# Designing a minibinder against a carbamoyltransferase domain

A phenylalanine, its aromatic ring set on a β-strand, marked the site studied here on a bacterial carbamoyltransferase C-terminal domain-containing protein. Every structure and outcome below was computed, and none rests on a binding measurement.

Target sequence: MAGLEYELADDIAERTAAQVAQGKIVGWMQGRMECGPRASGNRSLLADPRDPQSKARMNEKVKHREAFRPFAPSCLVERASEFFASGYPSAVMLLVFDVLAGKRSVVPAITHVDGTARVQTVSRDDNPLYWDMISHFEKLTGVPMVMNTSFNDNNEPIVCTPEDAVSCFLKTDSDAIALGSFWVDKTPGGAA

Starting binder: QSKSKFKERIKERRKKKRRLTIEELEELAIAVFEIMDSGDDMSSEEMAELVLDALDEVLEKRQ

Folding the sequences together gives this model.
Amino acid sequence: MAGLEYELADDIAERTAAQVAQGKIVGWMQGRMECGPRASGNRSLLADPRDPQSKARMNEKVKHREAFRPFAPSCLVERASEFFASGYPSAVMLLVFDVLAGKRSVVPAITHVDGTARVQTVSRDDNPLYWDMISHFEKLTGVPMVMNTSFNDNNEPIVCTPEDAVSCFLKTDSDAIALGSFWVDKTPGGAA
Amino acid sequence: QSKSKFKERIKERRKKKRRLTIEELEELAIAVFEIMDSGDDMSSEEMAELVLDALDEVLEKRQ
Repeated sequence: MAGLEYELADDIAERTAAQVAQGKIVGWMQGRMECGPRASGNRSLLADPRDPQSKARMNEKVKHREAFRPFAPSCLVERASEFFASGYPSAVMLLVFDVLAGKRSVVPAITHVDGTARVQTVSRDDNPLYWDMISHFEKLTGVPMVMNTSFNDNNEPIVCTPEDAVSCFLKTDSDAIALGSFWVDKTPGGAA
Repeated sequence: QSKSKFKERIKERRKKKRRLTIEELEELAIAVFEIMDSGDDMSSEEMAELVLDALDEVLEKRQ
């Protein structure tokens, strides 16, 4: 086994956004663990919401015999009304919104069959690094959101140990992980 | 000034880059998560320096 490519990046948000915009599936492991990371998005697998194949690829590469995992957009709070019919911000992915009919073809990967999505809105004050990553994605693509799913979990917020995060990264067929400022790439030699 | 030193340190690390074993990745992840858990009072530059220190320590243990 040749091991894994790594890099310490001072541009982790910009790099992650660029890789996701190129169709990569990237693990996003940031921030503190104390507060149930599912709400913050800091323990997520990220993919391109514009690609109709992202949902299928994520299901194939991430599902391991577990029940269906929901996929959800993490969207800049300032831009959410352009895509979703909503009554108020949803920082914790508890609410389901209609995707505006004219936008469903723009973001097919996060649009459920009934035209809805379980939206996380992301504010700069609450999660500046995640907001910055999504902002870079929007600059590259025109779309102010990424598709995400929790790394570990349906029922339980036990994704808190680094060993579990590494195990999940290695067991899935994701392309890379952004672990703090540290970038680990499963694509040997090729992405350079 | 510290940003310039950090970029230079990254460049030197890239020249000596070797691949991580799975065990090294696990140790690095442990160190990074601890840094992130303690980082409320740190600038992003300070946090990045600690992560680079952790990477150096992990790699040197197995040289």

That phenylalanine was the target's Phe182. The 63-residue starting binder had no reliable predicted pose. Each candidate was made by replacing binder residues in the best design so far, then compared with it.

## K16E

This replacement reversed the charge of loop residue Lys16, which had no assignable contacts. The candidate ranked about the same and was set aside. Its placement remained uncertain.

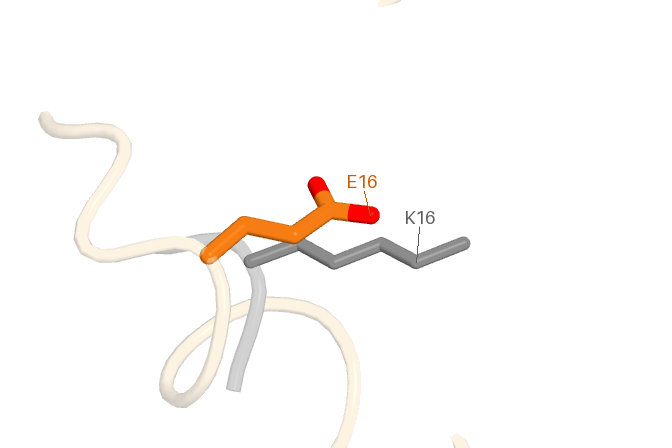
K16E, with no target residue near enough to draw; close-ups show old side chains in gray, new ones in orange and target residues in blue. In every panel, a dashed line is a polar contact in that particular model; some don't hold up in repeat predictions, and the text doesn't count them.

## K17R/L20F/M36Y

Loop residue Lys17, strand residue Leu20 and Met36 in the second helix, all without known partners, were replaced together. The candidate ranked worse and was dropped. With no dependable pose, contacts could not explain why.

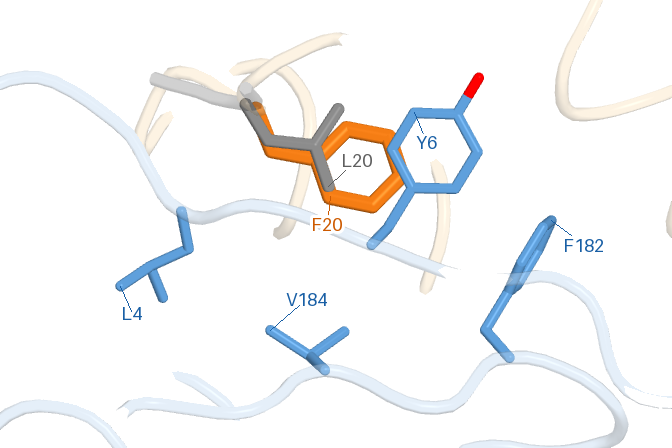
L20F with target Leu4, Tyr6, Phe182 and Val184.

## K15G/M36F

Lys15 in the loop lost its side chain and Met36 became aromatic; neither had defined contacts. The ranking hardly moved and no clear pose emerged, so the starting design stayed.

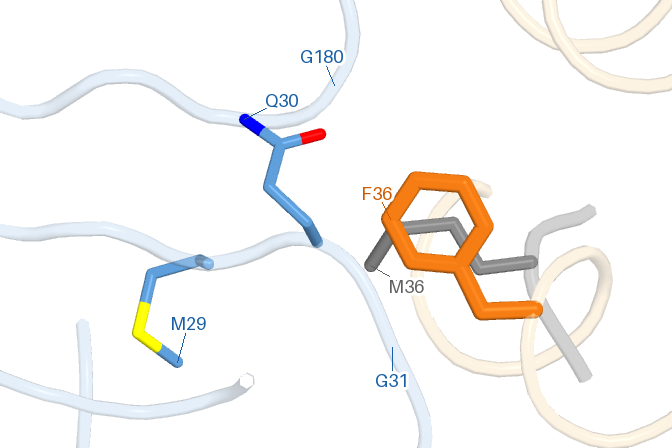
M36F with target Met29, Gln30, Gly31 and Gly180.

## L20M/L25F/V51A

These replacements altered Leu20 in the strand, Leu25 in the second helix and Val51 in the third, none yet with established partners. The candidate ranked better and became the best design so far.

A defined interface appeared. Met20 formed a backbone hydrogen bond with target Leu4 and packed against target Tyr6, while Ala51 touched target Leu8. Phe25 lay among target Leu4, Tyr6, Val166, Leu179, Phe182 and Val184. Its ring plausibly anchored the binder in this hydrophobic patch, although no replacement was tested alone.

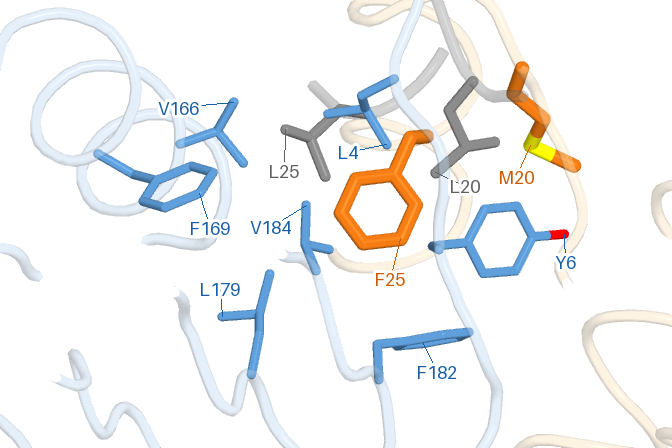
L25F and L20M with target Leu4, Tyr6, Val166, Phe169, Leu179, Phe182 and Val184.

## M36F

Met36 still made no consistent contact with the target. With phenylalanine there, the design was expected to be a stronger binder, and the replacement was kept.

The ring packed against target Gln30 and Gly31, probably suiting the exposed backbone around glycine. The pose also shifted: binder Phe25 reached target Leu170, while binder Ile22 left target Ala2 and Gly3. Unlike its earlier pairing with K15G, the replacement now had an interface to extend.

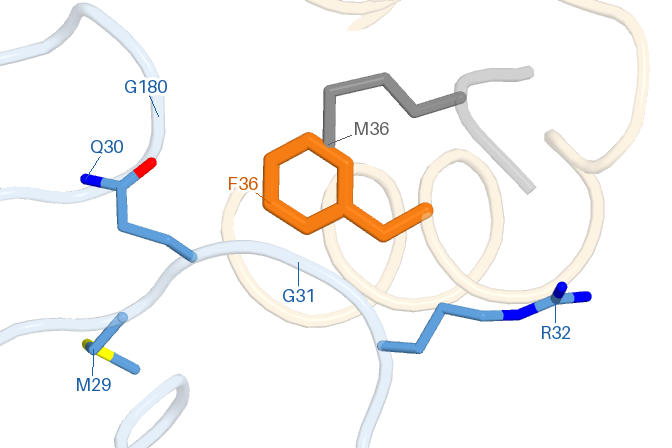
M36F with target Met29, Gln30, Gly31, Arg32 and Gly180.

## K15G

Lys15 likewise had no persistent partner. The glycine candidate ranked better and was carried forward.

Gly15 made a backbone hydrogen bond with target Leu8. Glycine allows backbone angles that other residues disfavor, which may have let the loop meet the target's strand. Binder Phe36 also gained target Gly180, though contacts with target Arg32 and between binder Leu52 and target Leu8 were lost.

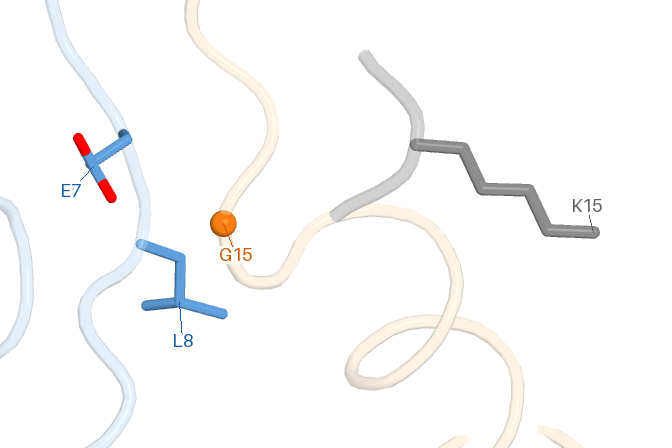
K15G with target Glu7 and Leu8.

## E26Y/V32I

In the second helix, Glu26 rested against target Val166 and Leu170, and Val32 against target Leu179. Enlarging both left the ranking essentially unchanged, and neither replacement was retained.

Tyr26 exchanged target Leu170 for Glu163, and Ile32 added target Phe182. Binder Leu28 and Phe36 lost their respective contacts with target Phe182 and Gly180, so gains and losses may have cancelled.

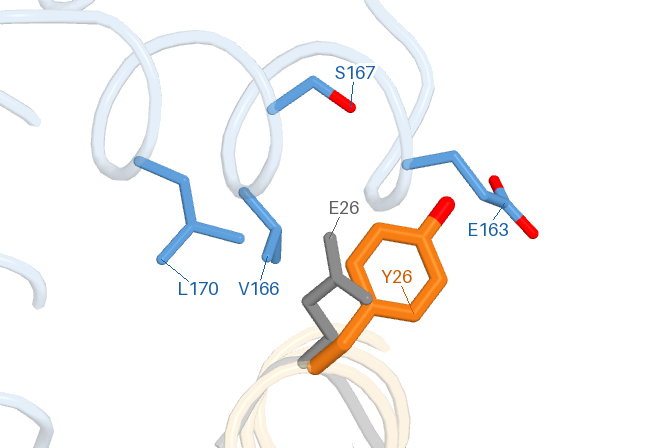
E26Y with target Glu163, Val166, Ser167 and Leu170.

## R13Q/L28F

Arg13 in the first helix only grazed target Leu8, whereas Leu28 in the second packed against target Leu179 and Phe182. The pair of replacements was predicted to give a stronger binder and was adopted.

Both positions kept their partners, and binder Leu52 regained target Leu8. The larger ring of Phe28 may have covered the hydrophobic surface more fully, but a contribution from Gln13 could not be excluded.

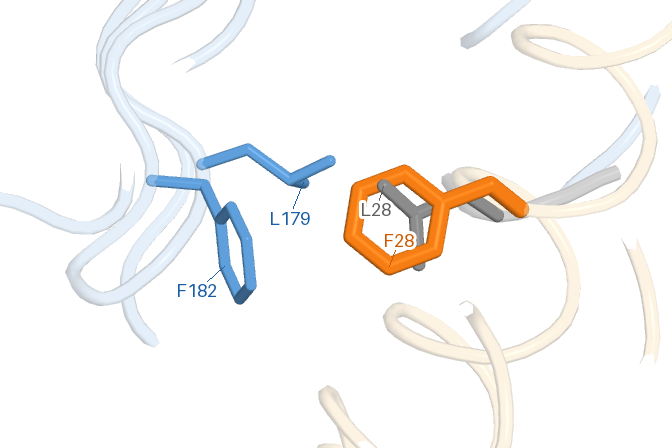
L28F with target Leu179 and Phe182.

## A51D

Ala51, which now lay against target Phe182, was given a negative charge. This candidate ranked far worse and was discarded.

Asp51 still touched the ring and even formed a hydrogen bond to the backbone of target Ser181. Stripping water from a carboxylate beside a nonpolar surface is costly, and that bond probably could not repay the cost.

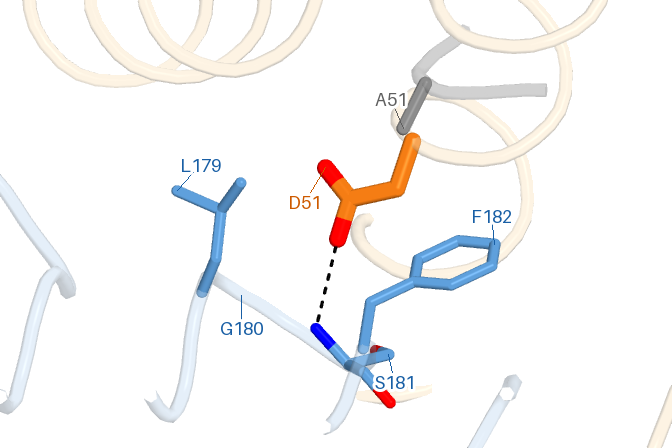
A51D with target Leu179, Gly180, Ser181 and Phe182.

## M20G/F25L

Met20 bonded to the backbone of target Leu4 and packed on target Tyr6. Phe25 contacted target Leu4, Val166, Phe169, Leu170, Ile177 and Val184. Shrinking both gave what was expected to be a weaker binder, so both were left as before.

Gly20 preserved the hydrogen bond but lost the packing. Leu25 picked up target Tyr6 but no longer reached target Leu170 or Ile177. Reduced hydrophobic burial at either position could account for the decline.

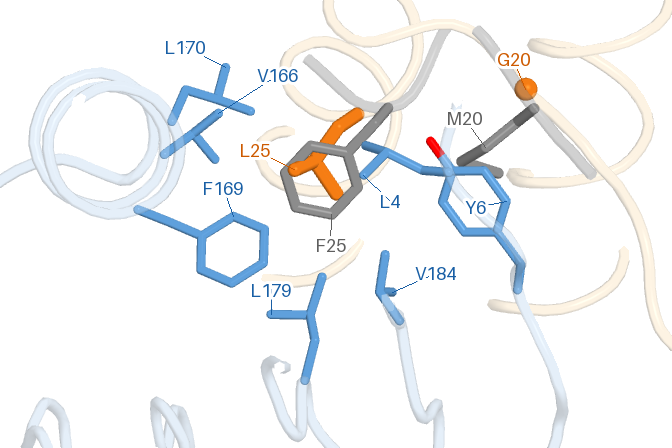
F25L and M20G with target Leu4, Tyr6, Val166, Phe169, Leu170, Leu179 and Val184.

## I10M/T21L/E34M

These binder residues were peripheral: Ile10 brushed target Leu8, Thr21 target Ala2 and Gly3, and Glu34 target Pro162. A worse ranking followed, and the candidate was dropped.

Met10 remained marginal, while Leu21 packed on target Met1 and Met34 on target Pro162. These added contacts did not explain the result.

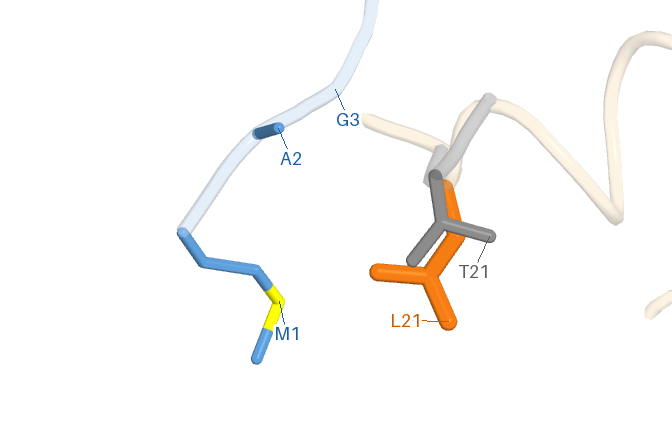
T21L with target Met1, Ala2 and Gly3.

## R19T

Arg19 in the binder's strand formed a hydrogen bond to the backbone of target Gly3. Threonine ranked about level with it, and arginine stayed.

Thr19 lost that bond and only skimmed target Leu4, Glu5 and Tyr6. Either the bond mattered little or threonine's preference for strands compensated.

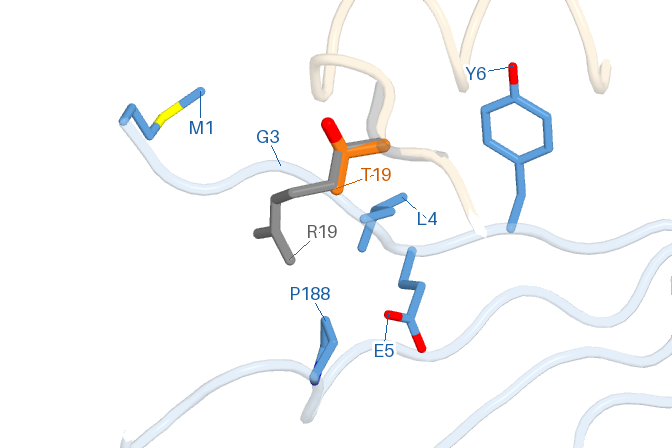
R19T with target Met1, Gly3, Leu4, Glu5, Tyr6 and Pro188.

## R14L/E34N

Loop residue Arg14 packed against target Leu8 and Asp10, while Glu34 lay at the fringe near target Pro162. The candidate ranked better, becoming the best design so far.

Leu14 kept both partners and added target Ala9; Asn34 remained marginal, and binder Phe33 lost target Val166. Leucine may have suited the nonpolar Leu8 and Ala9, though removing a negative charge near target Glu163 could also have helped.

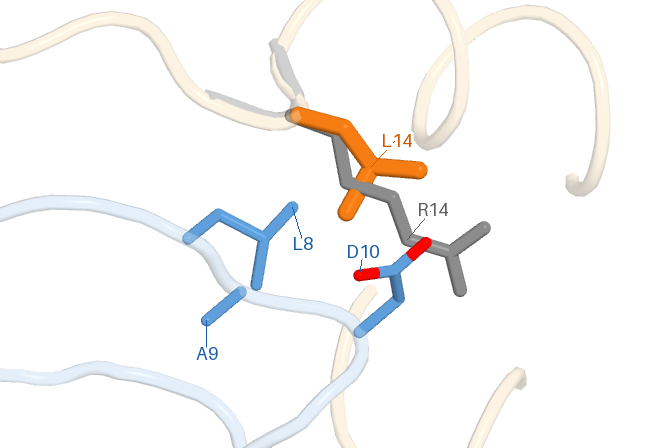
R14L with target Leu8, Ala9 and Asp10.

## Q13H/L52I

Gln13 made slight contact with target Leu8, and Leu52 in the third helix packed on target Leu8 and Phe182. The prediction was for a weaker binder, and the replacements were not kept.

His13 now packed on target Leu8, and Ile52 retained both partners, so the contacts offered no explanation. Isoleucine's β-branch may have fitted the helix less well.

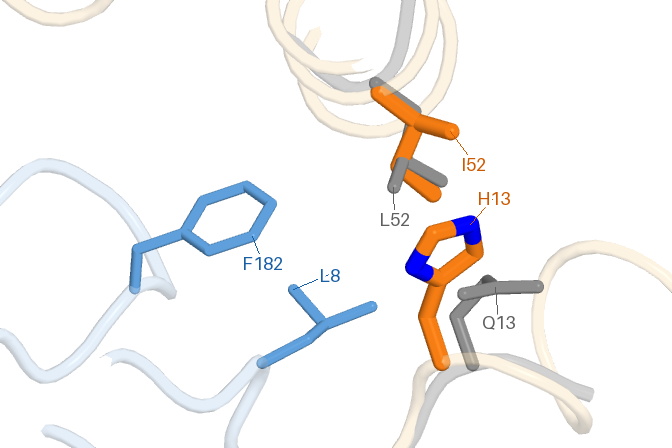
L52I and Q13H with target Leu8 and Phe182.

## K16E/A48E/L52I

Lys16 lightly touched target Tyr6, Glu7 and Leu8; Ala48 in the third helix grazed target Leu8; Leu52 packed on target Leu8 and Phe182. This combination ranked worse and was set aside.

Both glutamates stayed peripheral, and Ile52 kept its partners. Binder Lys17 gained a salt bridge with target Asp185, but Gly15 lost its backbone bond to target Leu8. That loss, added negative charge near target Glu7, or the isoleucine could have been responsible.

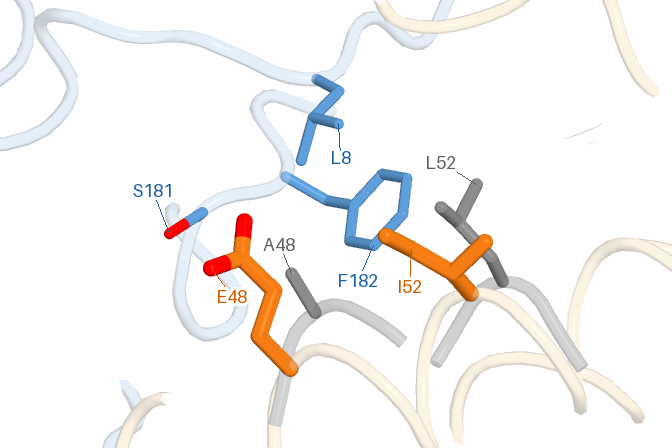
L52I and A48E with target Leu8, Ser181 and Phe182.

## The resulting design

The best design overall came from the R14L/E34N step and also carried R13Q, K15G, L20M, L25F, L28F, M36F and V51A. It ranked far better than the start, with a confidently predicted interface.

Final binder: QSKSKFKERIKEQLGKKRRMTIEEFEEFAIAVFNIFDSGDDMSSEEMAELALDALDEVLEKRQ

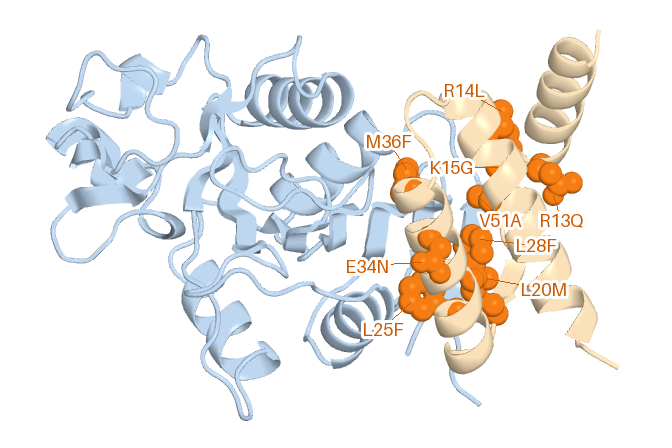
The final complex, with the target pale blue, the binder pale orange and side chains that differ from the start as orange spheres.

## What this target wants from a binder

The predictions favored backbone pairing along the target's N-terminal strand: binder Met20 with target Leu4, Arg18 with Tyr6, and a flexible Gly15 with Leu8, alongside nonpolar Leu14.

They also favored aromatic side chains along the second helix. Phe25 occupied the patch around target Leu4, Val166, Phe169 and Leu170; Phe28 covered target Leu179 and Phe182; and Phe36 lay over target Gln30 and Gly31. The original Phe33 packed near target Met29 and Pro162, and Asp37 formed a salt bridge with target Arg43, though neither was varied. From the third helix, small Ala51, Leu52 and Leu55 supplied nonpolar packing around target Phe182.

The clearest thing to avoid was a negative charge at binder position 51. The predictions also disfavored shrinking positions 20 and 25 together, both combinations containing Ile52, and the joint addition of hydrophobic replacements at peripheral positions 10, 21 and 34.